Scientist: The target is a bacterial addiction module antidote protein of the HigA family: MPKSAQQPPIHPGEILKEEFLVPYGLSANRLALAIGVAPNRITGIVNGMRGITGETAILLARAFRTTPEFWINLQAHYDLELARAQVTKERIEGAEALSRELSAA

The starting nanobody, numbered sequentially along its chain, is: QVQLVESGGGMVQPGGSLRLSCAASGFPFYYFSMSWVRRAPGKGPEWVSTIKAFDGSTSYADSVKGRFTISRDNAKNTLYLQMNSLKPEDTALYYCARTPPGLLDGPLTHWGQGTQVTVSS

Predicted complex (target, then binder):
Amino acid sequence: MPKSAQQPPIHPGEILKEEFLVPYGLSANRLALAIGVAPNRITGIVNGMRGITGETAILLARAFRTTPEFWINLQAHYDLELARAQVTKERIEGAEALSRELSAA
Amino acid sequence: QVQLVESGGGMVQPGGSLRLSCAASGFPFYYFSMSWVRRAPGKGPEWVSTIKAFDGSTSYADSVKGRFTISRDNAKNTLYLQMNSLKPEDTALYYCARTPPGLLDGPLTHWGQGTQVTVSS
């Protein structure tokens, strides 16, 4: 079992800021202008208020020469780890009951 | 601030084995895919293997499939390459890289100093 489930996951915006923007000395507004999106989309991502969509992942991939999957996978990991902390045992057990019904069919 | 330090290289006879290590610091290691890349004498860089962040899925160049195994220990921020059945053609300087697969020259690709592997009888 990965140990990361016991600590809050890093939002993709933190990775964008600390590992991309800061090293290049690039502001969120400058990035937004360069990739043709509203500045508040990038600042929202950087501040953890907004997720990375497929469109944004493609644009960031071209700007920083990553894959789009790099960004999408950061987002998917973040969403799943938050959900693991919030989905109750009772809801999981209910879902598993359906799985057992389907296997018995 | 990103640091990647390779070790574990050396001289070995054909058919031998080596295990390379790469100590990573200065970035959230768990969140990045990591690669091994090698540079043989007189040649450009050749991608060897990648292990992805999160699910840990692996991929290998055809020339090393079945002989090399990439792995990572996220608790120790360390990347490994187990090299078995070594051939003279595997002689190269081996680098650890923080980069997505196939983007070796990207502007935020970080490389270590490399560790030399020499396979000769």

Colleague: Every structure and outcome here comes from computational prediction, and none is confirmed by experiment.

Scientist: True or false: with P100->T in CDR3, the binder binds less well than our first reference, the starting design.

Colleague: True, it is predicted to bind less well. P100 rests against target T66, and with threonine the binder has no reliably modelled position. Proline's rigidity may help shape this version of the loop, but no contacts are available to confirm that.

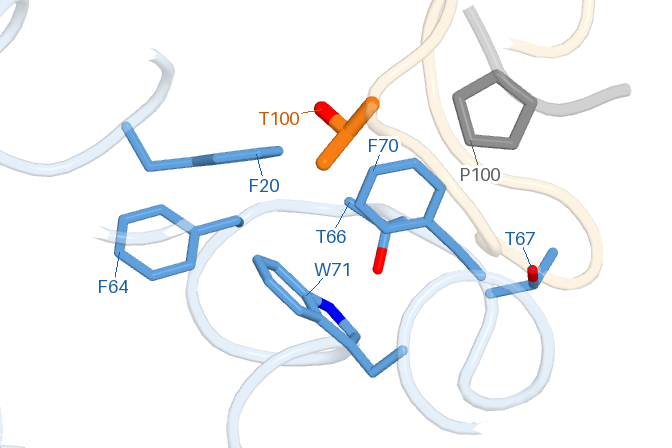
P100->T overlaid on the earlier pose, with the old side chain gray, the new one orange, and target residues including T66, T67 and F70 blue. In every panel, a dashed line is a polar contact in that particular model; the text counts only contacts that most of the models share.

Scientist: I'm worried D105->I in CDR3 might wreck binding. Should I be?

Colleague: No, predicted binding stays about the same. Aspartate and isoleucine both just graze target R65, so the negative charge apparently contributes little despite the nearby arginine. The reference keeps D105.

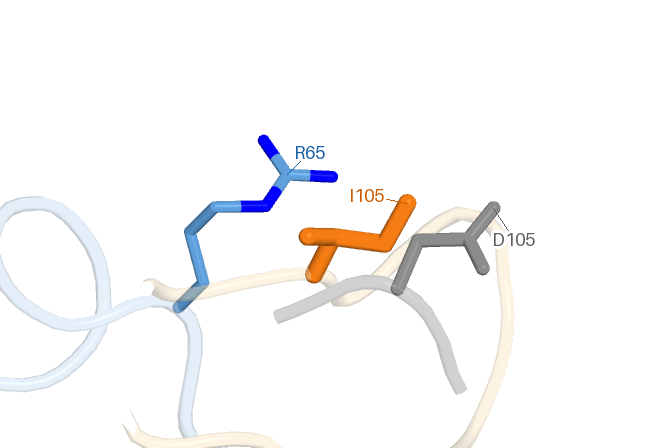
D105->I beside target R65.

Scientist: Gain, loss or no change from L108->F in CDR3?

Colleague: A predicted gain, and this variant becomes the reference. Leucine lies against target F20 and Y24, whereas phenylalanine meets Y24 and F64. A flat ring probably suits this aromatic patch, even though binder P107 gives up its packing against Y24.

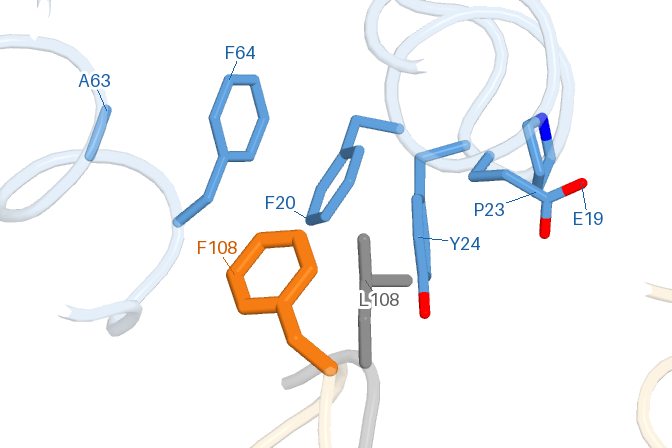
L108->F among target F20, Y24 and F64.

Scientist: Does G106->S in CDR3 retain, exceed or fall short of the new reference's binding?

Colleague: It falls short in the prediction. Glycine brushes target R65, serine brushes F64 as well, and binder P101 picks up contact with target F70. Those additions don't explain a loss. Perhaps the loop needs a backbone shape that glycine adopts more easily.

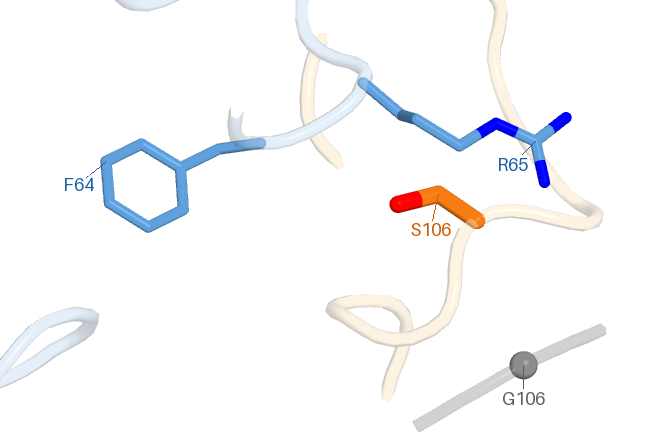
G106->S near target F64 and R65, with the old binder overlaid on the new pose.

Scientist: What is the expected outcome of L103->I, also in CDR3?

Colleague: Binding is likely impaired relative to the reference. Leucine sits against target R65 and T66, while isoleucine finds no lasting contact. The binder shifts, losing the hydrogen bond from its P107 backbone to target Y24 and the packing of its F108 against target F64. Branching closer to the backbone may fit this loop poorly.

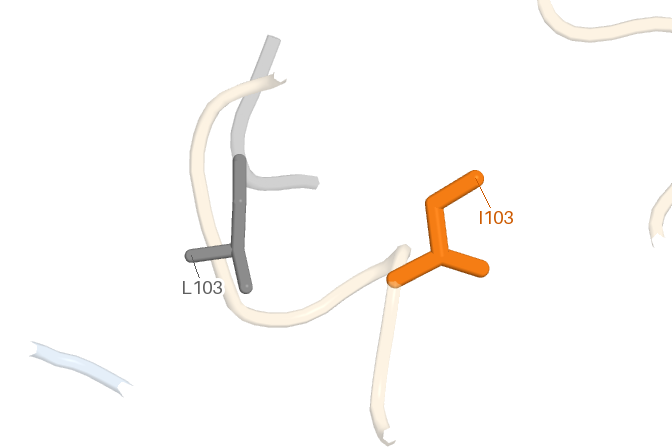
L103->I, with the old binder overlaid on the new pose.

Scientist: Would ordering Y31->F with F32->L, both in CDR1, give me a better binder?

Colleague: No, a far worse one is predicted. In the reference, Y31 contacts target S4, I10, I15, L74 and H77 and hydrogen-bonds to the I10 backbone, while F32 meets target I15, E19 and F70. The variant, lacking a hydroxyl at one position and a ring at the other, cannot be placed with confidence. This pair alone doesn't tell us which loss matters.

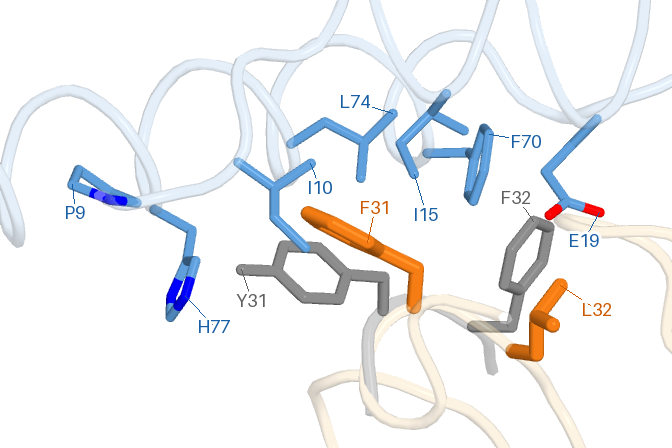
Y31->F and F32->L with target I10, I15, E19, F70, L74 and H77.

Scientist: True or false: P28->S in CDR1 weakens binding relative to the reference.

Colleague: True, and the predicted drop is large. Proline nestles against target I10 and E19, and with serine no dependable arrangement emerges. A small, flexible, polar residue plausibly sacrifices both nonpolar contact and loop stiffness.

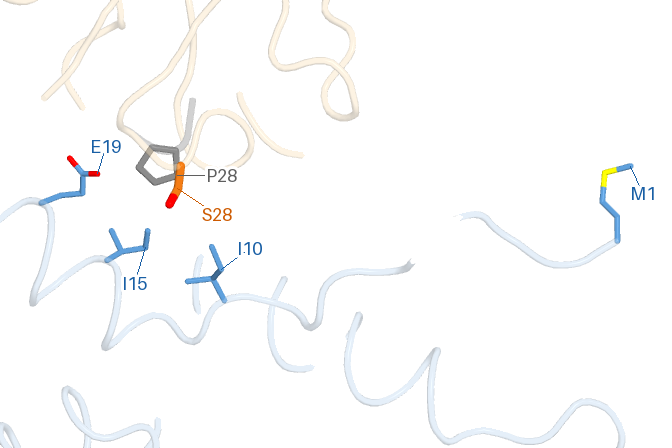
P28->S near target I10, I15 and E19.

Scientist: Should I worry that Y30->N in CDR1 might spoil binding?

Colleague: Yes, binding is predicted to worsen. Tyrosine reaches target S4 and H77, but asparagine holds no consistent contact, perhaps because it is too short. Over in CDR3, binder F108 also loses its packing against target Y24 and F64.

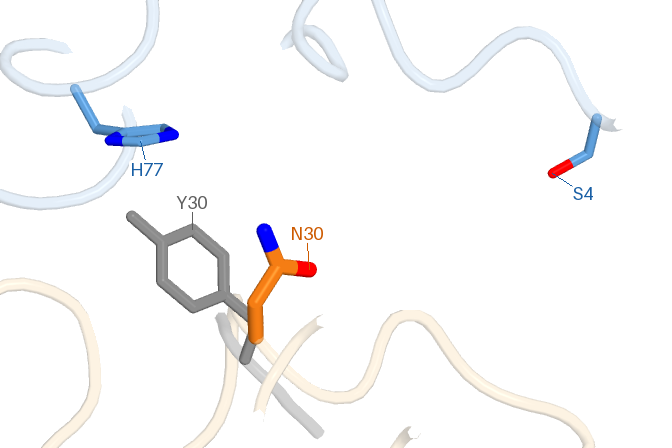
Y30->N beside target S4 and H77.

Scientist: Gain, loss or no change from Y30->I together with F108->H?

Colleague: A predicted loss. Isoleucine fails to keep tyrosine's contacts with target S4 and H77. Histidine at binder position 108 trades target Y24 and F64 for F20, and binder P107 settles back against Y24. With both loops edited, this variant alone cannot assign the blame.

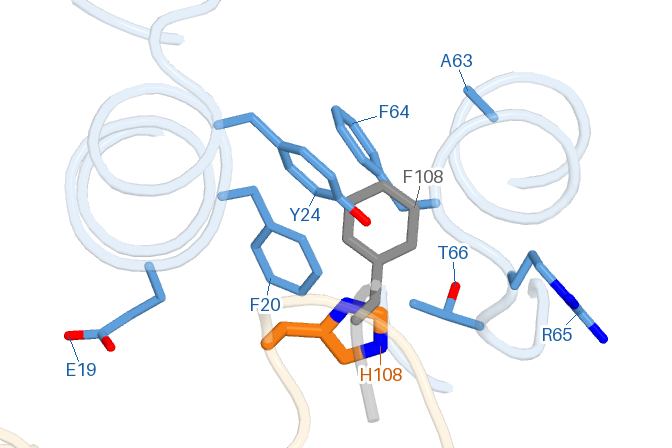
F108->H among target F20, Y24, F64 and R65.

Scientist: Does F54->H in CDR2, paired with H110->I in CDR3, retain, exceed or fall short of the reference's binding?

Colleague: It is predicted to fall far short. F54 lies on a target helix at N73, L74 and H77, whereas H110 only skims target Y24. The variant has no trustworthy placement. Its fuller contacts make F54 the likelier source of the loss, but neither edit is isolated.

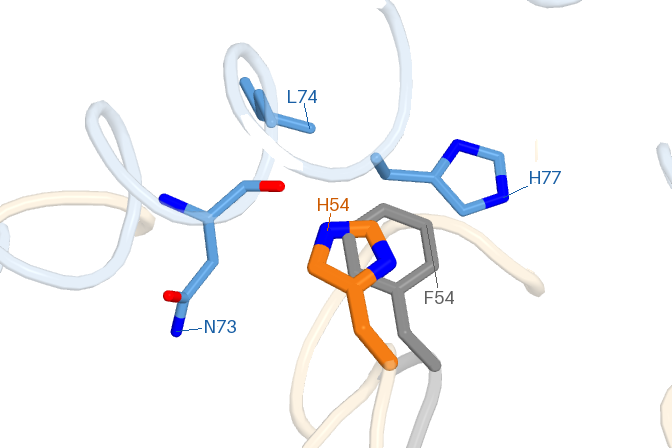
F54->H overlaid on the earlier pose, with target N73, L74 and H77.

Scientist: What should I expect from F108->H by itself?

Colleague: Predicted binding is comparable to the reference, which keeps F108. Histidine again contacts target F20 instead of Y24 and F64, and binder P107 gains contact with target R65. Either flat ring seems to serve here. That points to Y30->I as the harmful edit in the earlier pair.

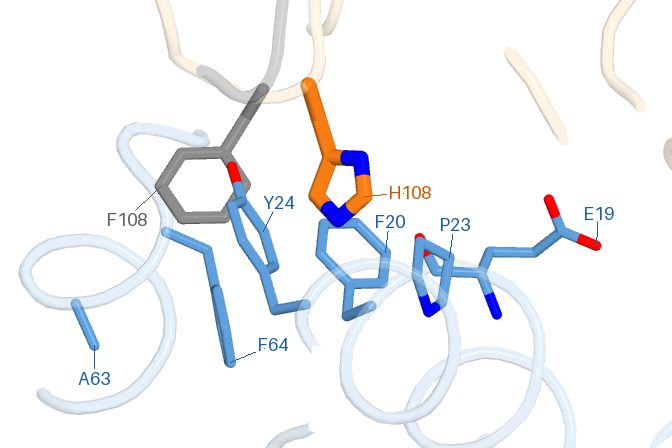
F108->H with target F20, P23, Y24 and F64.

Scientist: Would ordering F32->L alone give me a better binder?

Colleague: No, the modelled binding is far worse. The ring normally fits among target I15, E19 and F70, and leucine yields no convincing complex. Hydrophobic character seems insufficient without the ring's size and shape. This edit could account for the whole loss when paired with Y31->F, so the value of that hydroxyl remains unknown.

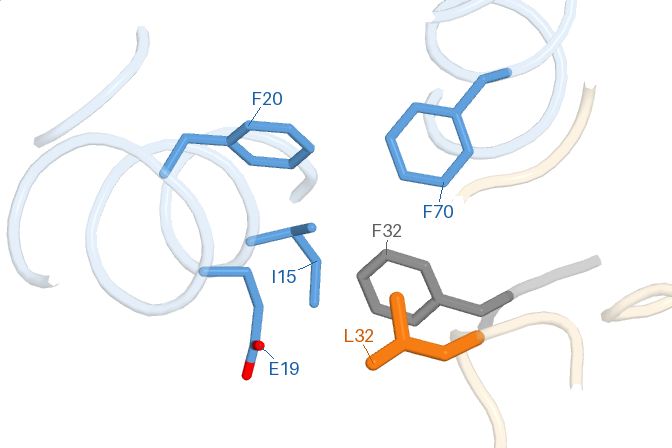
F32->L among target I15, E19, F20 and F70.

Scientist: True or false: with Y30->M and F54->R, the binder no longer matches the reference.

Colleague: True, it is predicted to bind much less well. Both original rings touch target H77, with Y30 also reaching S4 and F54 reaching N73 and L74. Without them, the binder's position is uncertain. A charged arginine may sit badly against nonpolar L74, though the two effects cannot be separated.

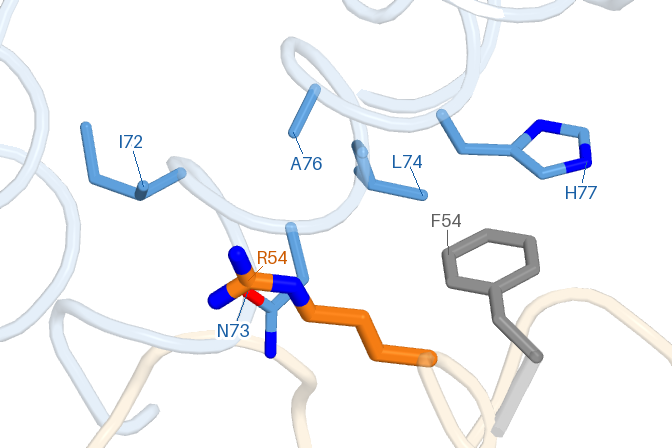
F54->R overlaid on the earlier pose, near target N73, L74 and H77.

Scientist: I'm worried about combining P28->S with Y30->I. Should I be?

Colleague: Yes, predicted binding worsens sharply. These edits replace the proline against target I10 and E19 and the tyrosine against target S4 and H77, leaving no clear binding arrangement. P28->S already does comparable damage alone, and isoleucine offers no rescue.

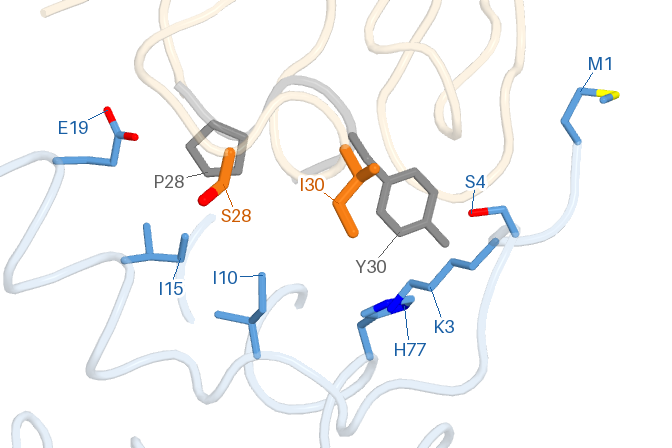
P28->S and Y30->I with target S4, I10, E19 and H77.

Scientist: Gain, loss or no change from F29->L in CDR1?

Colleague: A large predicted loss. F29 has no persistent contact with the target, yet the leucine variant cannot be reliably placed, so contacts don't explain this. The ring may pack within the nanobody and brace the neighbouring residues that do meet the target.

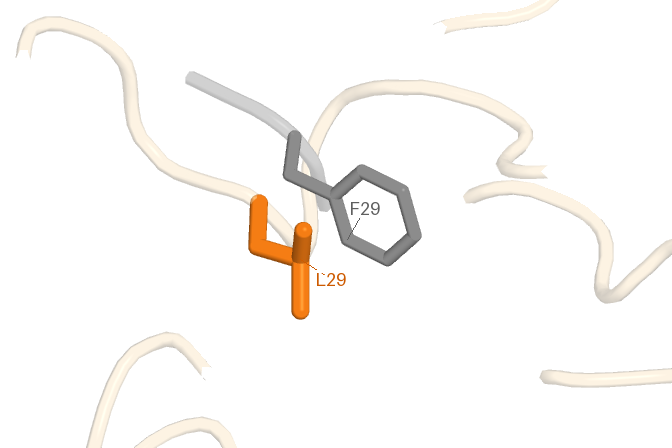
F29->L in the binder.

Scientist: Does F54->Y retain, exceed or fall short of the reference's binding?

Colleague: It falls far short in the prediction. Tyrosine adds only a hydroxyl to the ring that meets target N73, L74 and H77, but that leaves the complex poorly defined. The site may lack room for the group, or bury it without a hydrogen-bond partner.

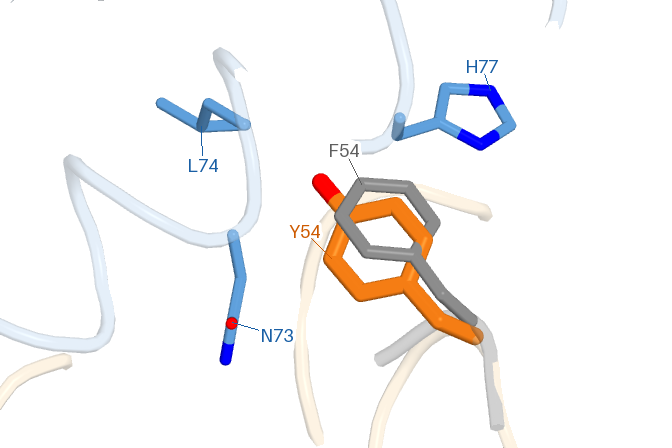
F54->Y beside target N73, L74 and H77.

Scientist: And the expected outcome of F54->Q?

Colleague: Binding is expected to be severely impaired. A flexible amide replaces the ring against target N73, L74 and H77, and again no credible placement results. Every replacement tried here is more polar than phenylalanine, which suggests that this helix face prefers a nonpolar ring.

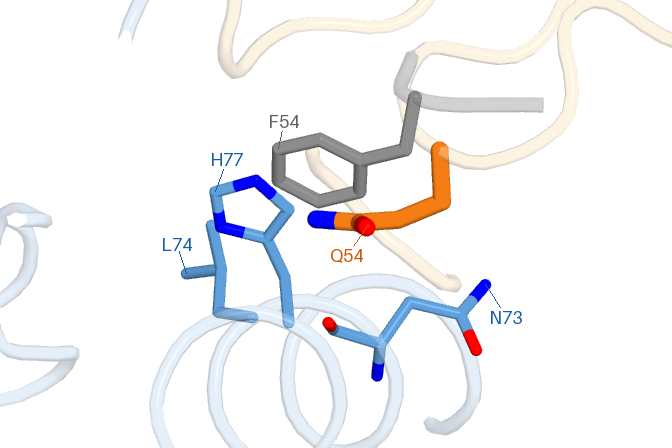
F54->Q overlaid on the earlier pose, with target N73, L74 and H77.

Scientist: Would ordering P101->N in CDR3 give me a better binder than I have now?

Colleague: Yes, a better one is predicted, and N101 joins F108 in the reference. Proline makes no stable target contact, while asparagine lightly touches target T67. Binder L103 also loses its packing against target R65. Such small changes hardly explain the gain, though removing proline may let the loop settle more comfortably.

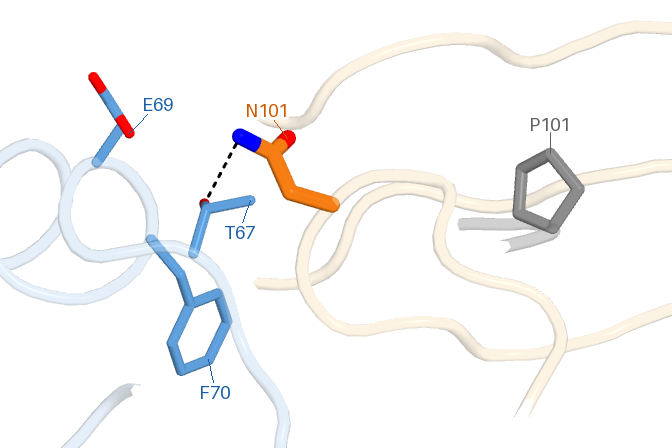
P101->N near target T67, E69 and F70, with the old binder overlaid on the new pose.

Scientist: True or false: with P100->T and L104->P in CDR3, the binder binds less well than this reference.

Colleague: False, it is predicted to bind better, and both edits are kept. Threonine preserves proline's packing against target T66 and F70 and adds a backbone-to-backbone hydrogen bond with T67. Unlike proline, it has a backbone NH to donate, which may explain that bond. Neither residue at binder position 104 steadily contacts the target, and binder Y31 loses its contact with target I15.

P100->T hurts in the starting design, so its effect may depend on the surrounding loop, which now carries N101, P104 and F108. Neither new edit can take the credit alone.

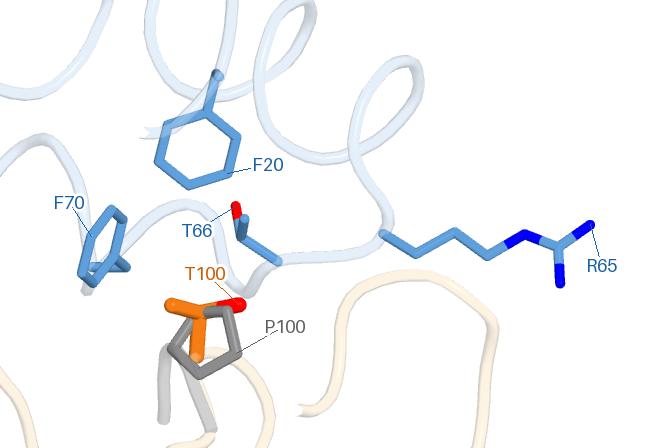
P100->T with target F20, R65, T66 and F70.

Scientist: Which design is best overall?

Colleague: The one carrying P100->T, P101->N, L104->P and L108->F. It is predicted to bind far better than the start, with a confidently modelled interface. Its sequence is: QVQLVESGGGMVQPGGSLRLSCAASGFPFYYFSMSWVRRAPGKGPEWVSTIKAFDGSTSYADSVKGRFTISRDNAKNTLYLQMNSLKPEDTALYYCARTTNGLPDGPFTHWGQGTQVTVSS

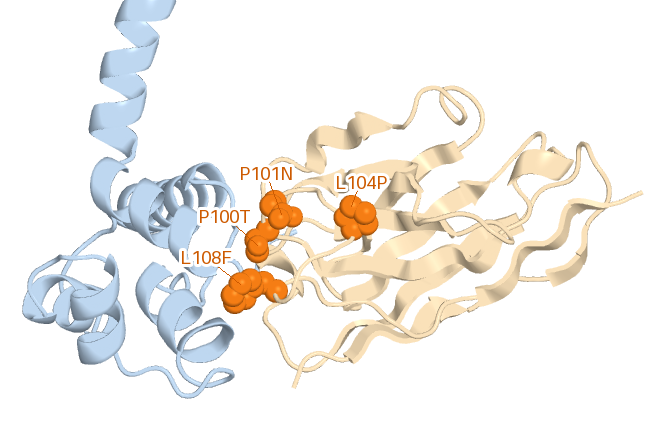
The whole final complex, with the target pale blue, the binder pale orange, and side chains that differ from the start as orange spheres.

Scientist: So what does this target want from a binder?

Colleague: The predictions favor aromatic side chains against its helices. In CDR1 and CDR2, that means F32 against target I15, E19 and F70, F54 against target N73, L74 and H77, and Y30 against target H77. They also favor P28 beside target I10, and F29, probably as internal support. Binder Y31 hydrogen-bonds to the target I10 backbone and binder R98 forms a salt bridge with target E19, although no variant isolates either contribution.

In CDR3, they favor a ring at position 108, where phenylalanine meets target Y24, F64 and R65 and histidine does about as well in an earlier reference. They also favor T100, N101 and P104 together. In that final loop, T100 and N101 hydrogen-bond to the target backbone at T67 and R65, respectively.

The predictions argue most strongly against leucine at binder positions 29 and 32, serine at 28, and more polar residues at 54, even tyrosine. Asparagine or isoleucine at 30, isoleucine at 103 and serine at 106 are also best avoided, as is T100 without the accompanying CDR3 edits.